# A nanobody against coenzyme PQQ synthesis protein D

The starting design was a 113-residue nanobody (VHH) that laid all three CDRs and part of its framework across a mostly helical face of bacterial coenzyme PQQ synthesis protein D. All structures and binding effects described here were predicted, and none was measured.

Target sequence: MPIRKQGIFVQDIGRETLLYSARERVFHVLNATAKFIWELCDGEHSIEDIEQAVRDNFSMTREYDIAGDVQRTLKFFISKGLLEN

Starting nanobody: QVQLVESGGGLVQPGRSLRLSCAASGYDIGRKYLAWYRQAPGKQRELVASIISEDFINYADSVKGRFTISRDNGKNTVYLQMNSLKPEDTAVYYCNVKVSRYWGQGTQVTVSS

Modelled complex:
């Protein structure tokens, strides 16, 4: 179950969210879907739970690969060192 | 041991308002995923509104501008204010806490002349 690292600070700017990693001293920009996924990385939700919540909460076209988008977003978080192991 | 109790449903005329409540016990709802779903006869359950954190609120297109989700952490309760009700809002409304995990028994809302 994905869980956010401590020391990651959140600030919303318009429709986008900045994550600031104080340890890495970098910013990451998240769109609304990525922010939603980030908030569910609380150690209480499986990847399947996150996929279901995205499916329920966002209107997507038929060609949209929700599971793929969630997986890519989680891989992005992992690659940037934003999630606990 | 987690319990969710919905209340506030009923029979109302089109154009009127209702306020649904979901009182939680055994689980602290602060800053958690909270949602209202509804299911009309013969239809699949659909999301009505959700809230996670104070600044991420979603609504189904069919209810935007008419319904408002909110929570009161002091009462451990989530609300759905339903204004300008239409016959197509007729359904059993369910409270959900923690994505797909905890559900109330539902409260009937019927909008009819």
């Amino acid at each position: 179950m994905p869980i956010r690292k401590q020391g990651i600070f959140v600030q919303d700017i318009g429709r986008e969210t900045l994550l600031y990693s104080a340890r890495e001293r970098v910013f990451h920009v998240l769109n609304a879907t990525a922010k939603f996924i980030w908030e569910l990385c609380d150690g209480e939700h499986s990847i399947e739970d996150i996929e279901q919540a995205v499916r329920d909460n966002f209107s997507m076209t038929r060609e949209y690969d929700i599971a793929g988008d969630v997986q890519r977003t989680l891989k992005f978080f992992i690659s940037k060192g934003l999630l606990e192991n | 041991q987690v319990q969710l109790v919905e209340s506030g449903g009923g029979l109302v005329q089109p154009g009127r308002s209702l306020r649904l409540s979901c009182a939680a016990s055994g689980y602290d709802i602060g800053r958690k995923y909270l949602a209202w779903y509804r299911q009309a006869p013969g239809k699949q359950r659909e999301l009505v509104a959700s809230i996670i954190s104070e600044d991420f609120i979603n609504y189904a297109d069919s209810v935007k501008g008419r319904f408002t989700i909110s929570r009161d952490n002091g009462k451990n309760t989530v609300y759905l204010q339903m204004n300008s009700l239409k016959p197509e809002d007729t359904a059993v409304y369910y409270c959900n806490v923690k994505v797909s995990r905890y559900w109330g028994q539902g409260t009937q809302v019927t909008v009819s002349s």

Numbering is sequential along each chain and follows no antibody scheme. The binder's Tyr33, Ile52 and Phe56 gathered around target Phe36, with the first two also reaching Leu40. Binder Tyr33, Ser50 and Asn58 hydrogen-bonded to target Asn57, while framework residues Tyr37 and Leu47 rested against target Asp56. The target loop bearing Glu44 and His45 met Tyr27 and Lys32 of CDR1 and Lys98 and Val99 of CDR3.

Each variant was built on the current lead, initially this design, and compared with it.

## The CDR contacts around target Asn57 and His45

The first variant paired N58A in CDR2 with V99H in CDR3 and was predicted to diminish binding greatly. Alanine could not keep the hydrogen bond to target Asn57, and histidine may have been too large where valine had fitted against target His45, Asp49 and Ala53. The complex could not be modelled reliably, so both explanations are inferences.

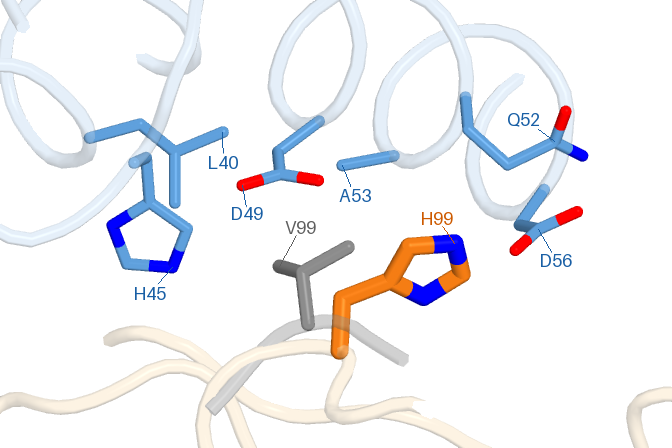
V99H near target His45, Asp49 and Ala53, with the old side chain in gray, the new one in orange and target residues in blue. Here and below, any dashes link polar atoms that lie close in one sampled model; the text counts only contacts that most of the models share.

Y27R and Y33F, both in CDR1, were also predicted to diminish binding sharply. Tyr27 had hydrogen-bonded to target Glu44. Phenylalanine at 33 retained a ring for target Phe36 and Leu40 but lacked the hydroxyl for Asn57. No dependable placement emerged to show whether arginine could reach the glutamate.

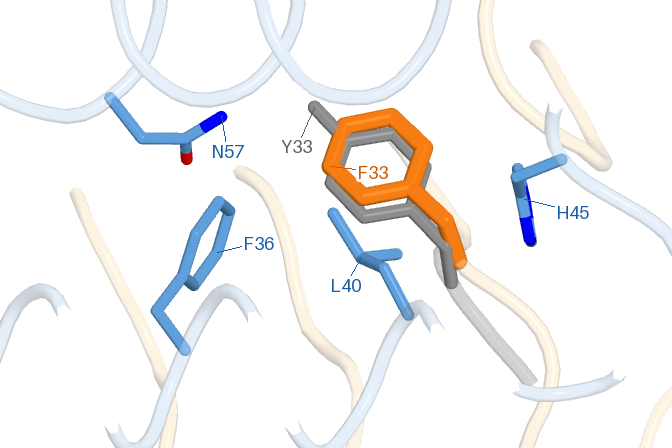
Y33F beside target Phe36, Leu40 and Asn57.

In CDR2, S50Y with I52L severely diminished predicted binding. The small serine had bonded to target Asn57, and isoleucine had lain against Phe36, Glu39 and Leu40. A bulky ring and a differently branched chain may have spoiled this close fit, though the variant's position on the target remained uncertain.

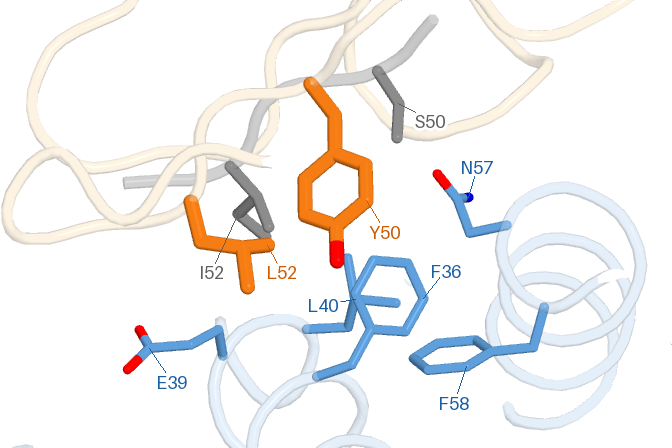
I52L and S50Y with target Phe36, Glu39, Leu40, Asn57 and Phe58.

Predicted binding was greatly diminished by Y33D in CDR1 together with S100D in CDR3. Ser100 had only grazed target Gln52, whereas Tyr33 had covered the hydrophobic Phe36 and Leu40. The model settled on no convincing complex. Plausibly, a carboxylate suited that patch poorly, and extra negative charge was unwelcome on an already acidic face.

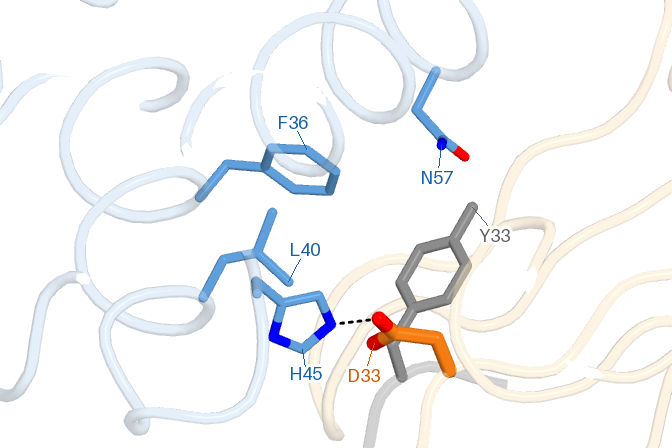
Y33D next to target Phe36, Leu40, His45 and Asn57.

The CDR1 pair Y27K and Y33S was likewise predicted to diminish binding heavily, and gave no trustworthy arrangement. Serine kept a hydroxyl but was probably too short to reach target Asn57 or cover Phe36 and Leu40. The tyrosine that had bonded to target Glu44 was removed at the same time.

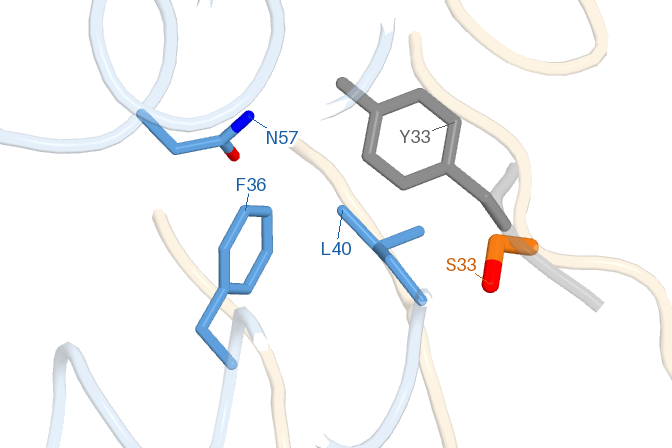
Y33S near target Phe36, Leu40 and Asn57, with the variant laid onto the earlier design's pose.

## The Glu44 loop and neighbouring helices of the target

Combining Y27V in CDR1 with S100I in CDR3 strongly diminished predicted binding. Val27 made no lasting contact in place of the hydrogen bond to target Glu44, and Ile100 merely brushed Asp49 and Gln52. Binder Val99 also lost its backbone hydrogen bond to target His45, and binder Arg31 came near the like charge of target Arg4. Polar contacts seem to have been traded for very little packing.

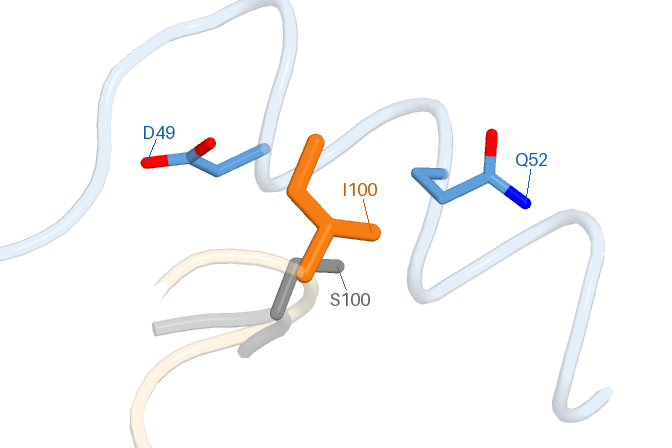
S100I with target Asp49 and Gln52.

F56Y in CDR2 and K98S in CDR3 left predicted binding about the same. Phe56 had touched target Ala32, Lys35, Phe36 and Phe58, but tyrosine kept only Phe36. Ser98 retained target His45 and let go of Glu44. The salt bridge from binder Asp55 to target Lys35 and Val99's backbone bond also went, perhaps offset by a new hydrogen bond from Ser100 to target Asp49. Neither mutation was kept.

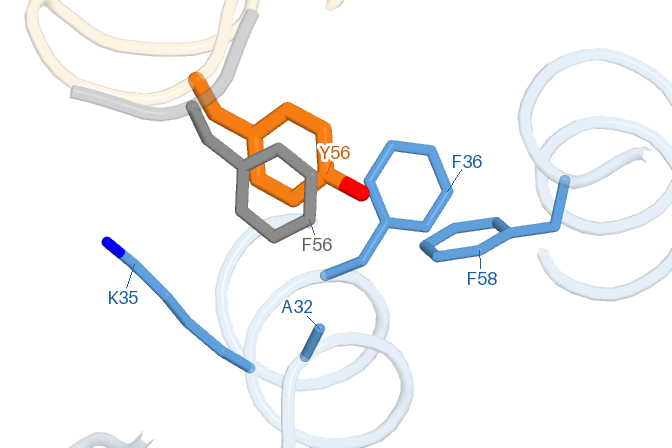
F56Y among target Ala32, Lys35, Phe36 and Phe58.

The adjacent CDR3 mutations K98Q and V99A were predicted to diminish binding. Glutamine added a hydrogen bond to the backbone of target Glu44, but alanine reached only Asp49, giving up valine's contacts with His45 and Ala53. CDR2 also lost contact with target Leu40 and Ala32, along with its salt bridge to Lys35. The smaller residue at 99 may have seated the binder less snugly.

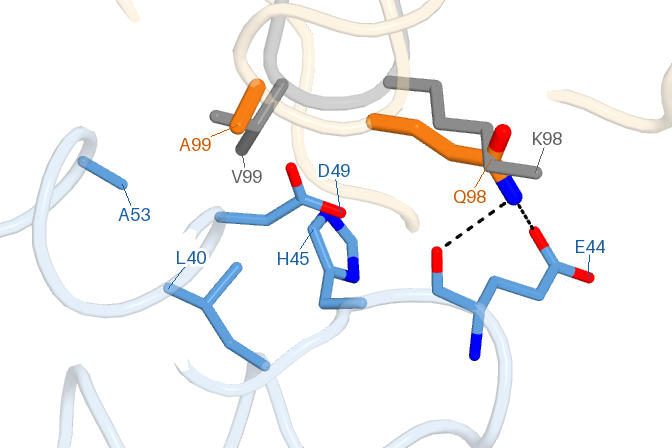
V99A and K98Q beside target Glu44, His45, Asp49 and Ala53.

L34A in CDR1 and K98L in CDR3 were predicted to boost binding, and this variant became the current lead. Position 34 had no regular contact with the target before or after. Leu98 leaned on target Glu44, where lysine had touched both Glu44 and His45, and binder Arg101 gained a hydrogen bond to the Glu44 backbone. The Asp55 salt bridge was lost. CDR3 may have settled more favorably, but the two mutations' effects could not be separated.

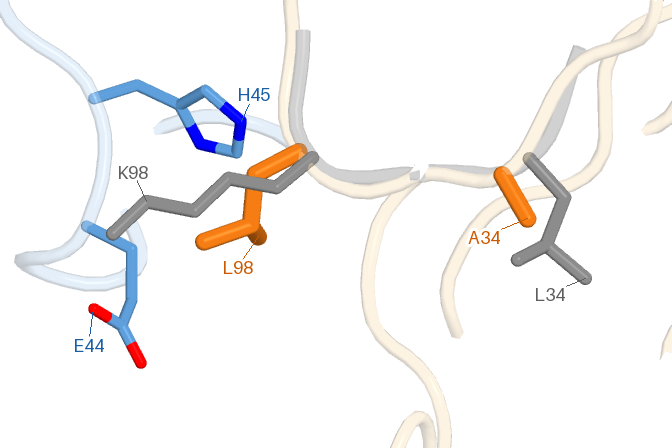
K98L and L34A, shown with target Glu44 and His45.

On this new background, S53L in CDR2 with R101V in CDR3 greatly diminished predicted binding. Leucine packed against target Glu39, which serine had only skimmed. Valine, however, fell out of contact, whereas arginine had given target Glu44 both a salt bridge and a hydrogen bond to its backbone. That loss probably outweighed the added packing.

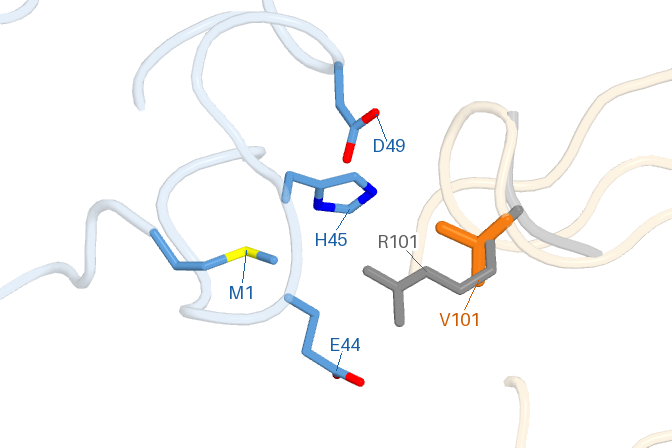
R101V near target Met1, Glu44, His45 and Asp49.

A variant carrying K32H in CDR1 and R101Y in CDR3 was predicted to diminish binding steeply. Both original residues had formed salt bridges with target Glu44. His32 still touched it and hydrogen-bonded to target Asp42, but Tyr101 scarcely reached Asp49, and binder Tyr27 lost its bond to Glu44. Largely neutral side chains appeared to be poor substitutes for positive charge beside this acidic loop.

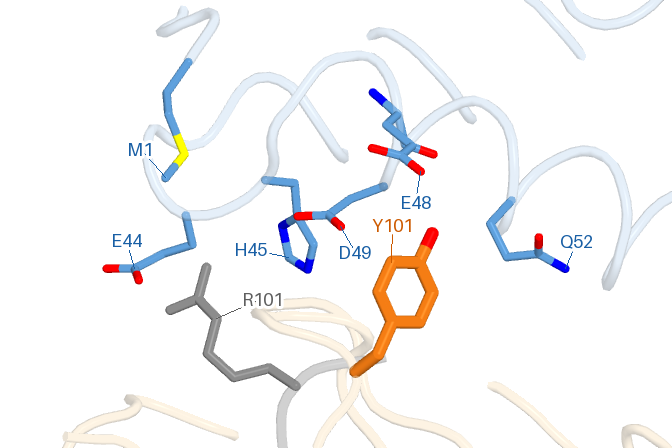
R101Y with target Glu44, His45, Glu48, Asp49 and Gln52.

## Across the face from target Glu39 to Asp56

S53N in CDR2 and S100Y in CDR3 boosted predicted binding, and both were carried forward. Each serine had made only glancing contact. Asn53 now hydrogen-bonded to target Glu39, while Tyr100 lay against target Gln52 and Asp56 and hydrogen-bonded to both. The longer side chains seemed to bridge gaps, enough to outweigh binder Asp55 approaching the like-charged Glu39 and Phe56 slipping off target Lys35.

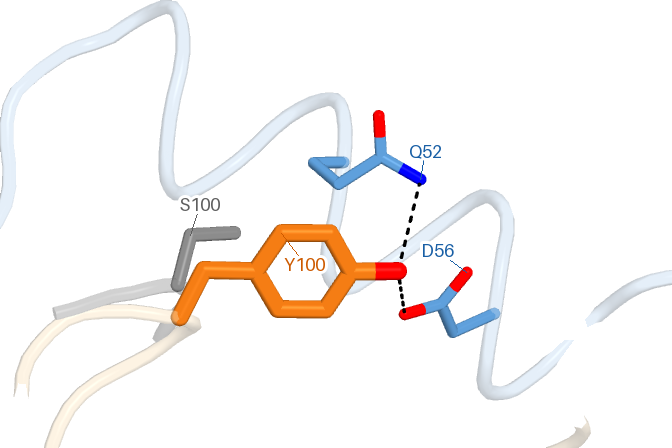
S100Y beside target Gln52 and Asp56.

Y33T in CDR1 and F56L in CDR2 were together predicted to diminish binding drastically. Both rings had rested on target Phe36, with Tyr33 also engaging Leu40 and Asn57, and Phe56 touching Phe58. Smaller side chains presumably left this patch poorly covered, although no reliable complex was obtained to confirm it.

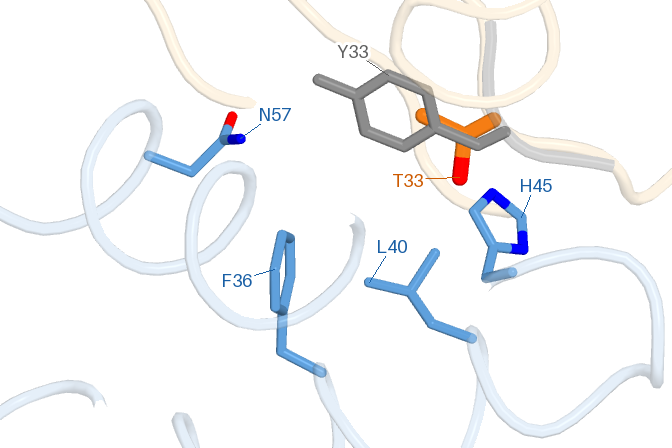
Y33T near target Phe36, Leu40, His45 and Asn57.

With Y27F in CDR1 and L98F in CDR3, predicted binding was diminished. Lacking the hydroxyl, Phe27 no longer held target Glu44, and Phe98 touched Glu44 without keeping leucine's contact with His45. Binder Lys32 lost its salt bridges to target Asp42 and Glu44, while Arg101 gained one to Glu44. On balance, the polar network around the loop seemed to have loosened.

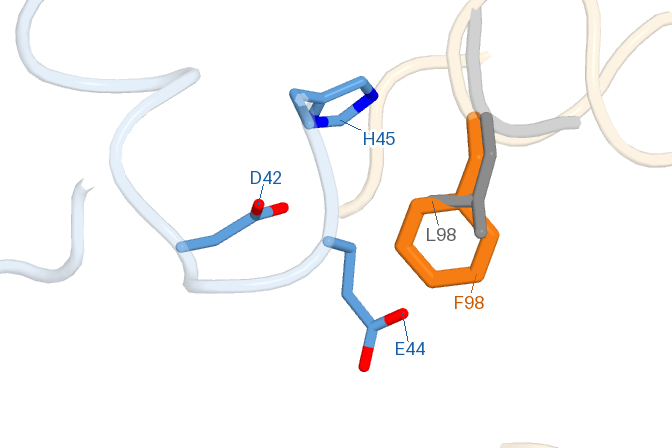
L98F with target Asp42, Glu44 and His45.

Predicted binding was essentially unchanged by F56W in CDR2 plus Y100N in CDR3. Tryptophan kept target Phe36 and Phe58 and added Lys35. Asparagine gave up tyrosine's hold on target Gln52 and Asp56, retaining only a faint touch on Gln52, and Leu98 parted from target His45. A gain and a loss may have cancelled, and the current lead stayed in place.

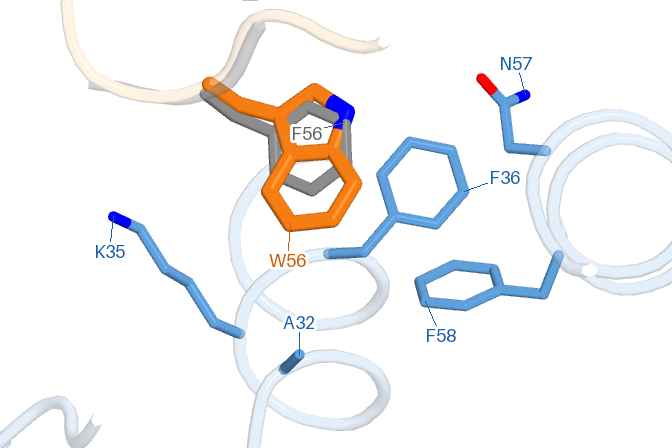
F56W among target Lys35, Phe36 and Phe58.

The CDR2 mutations N53G and I57T were predicted to boost binding, making this variant the current lead. Glycine gave up the hydrogen bond to target Glu39, and binder position 57 had no persistent contact either way, so the direct contacts did not explain the result. Elsewhere, binder Arg31 formed a salt bridge with Glu39, Asp55 no longer sat near that charge, and Phe56 regained target Ala32 and Lys35, although Asn58 stopped hydrogen-bonding to target Asn57. Glycine's flexibility may have helped the loop rearrange.

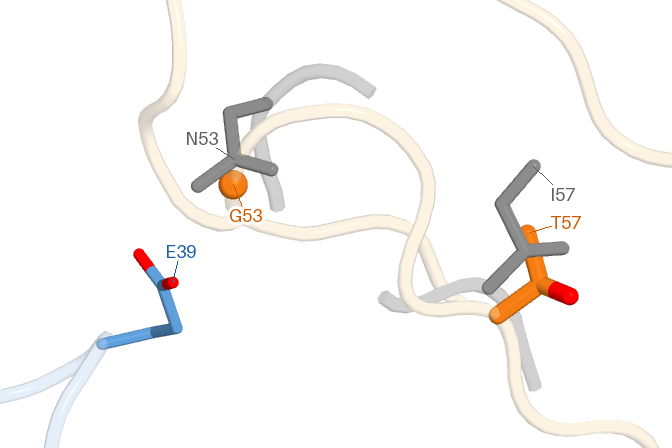
N53G and I57T, shown with target Glu39.

Y27D in CDR1 with L98Q in CDR3 diminished predicted binding. Gln98 exchanged leucine's packing on target Glu44 and His45 for a hydrogen bond to Glu44. Asp27 lost tyrosine's bond to that glutamate and may have been repelled by it. The salt bridges from binder Arg31 to target Glu39 and from binder Lys32 to target Asp42 also disappeared.

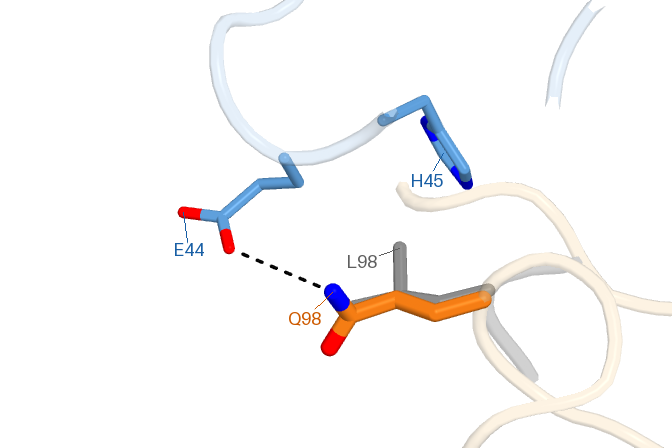
L98Q beside target Glu44 and His45.

## The whole interface

The best design overall carried L34A, S53G, I57T, K98L and S100Y, with position 53 having passed through asparagine. Together these mutations were predicted to boost binding greatly over the starting design, and the interface was modelled with confidence.

Final nanobody: QVQLVESGGGLVQPGRSLRLSCAASGYDIGRKYAAWYRQAPGKQRELVASIIGEDFTNYADSVKGRFTISRDNGKNTVYLQMNSLKPEDTAVYYCNVLVYRYWGQGTQVTVSS

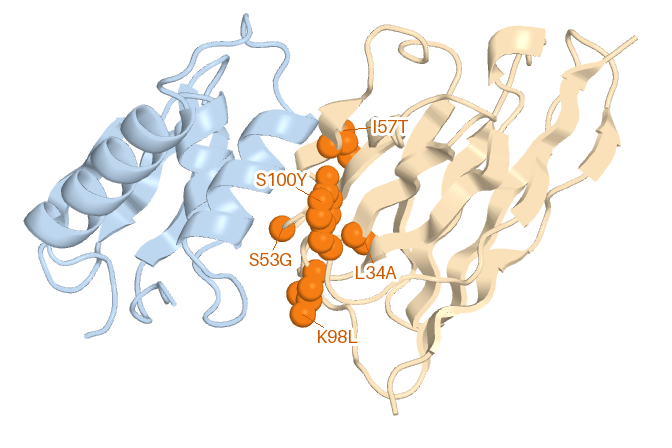
The final complex, with the target in pale blue, the binder in pale orange and the side chains that differ from the start as orange spheres.

The predictions favored an aromatic and hydrophobic cover for target Phe36 and Leu40, supplied by binder Tyr33, Ile52 and Phe56. Other aromatic rings appeared tolerable at 56. Next to this patch, hydroxyls on binder Tyr33 and Ser50 served target Asn57, and framework Tyr37 served target Asp56.

The target's acidic Glu39, Asp42 and Glu44 were best matched by positive side chains at binder positions 31, 32 and 101, supported by the hydroxyl of Tyr27. In CDR3, the models preferred leucine at 98 and valine at 99 around target His45, and a tyrosine at 100 that could both pack and hydrogen-bond against target Gln52 and Asp56. Binder Ala34, Gly53 and Thr57 made little or no contact, so any benefit from them was probably indirect.

The predictions argued against replacing binder Tyr27, Tyr33, Val99 or Arg101, and against adding acidic residues opposite this surface. Every variant that did so diminished predicted binding, but each also carried a second mutation, so the case was firmest for Tyr27 and Tyr33, where the pattern recurred most often.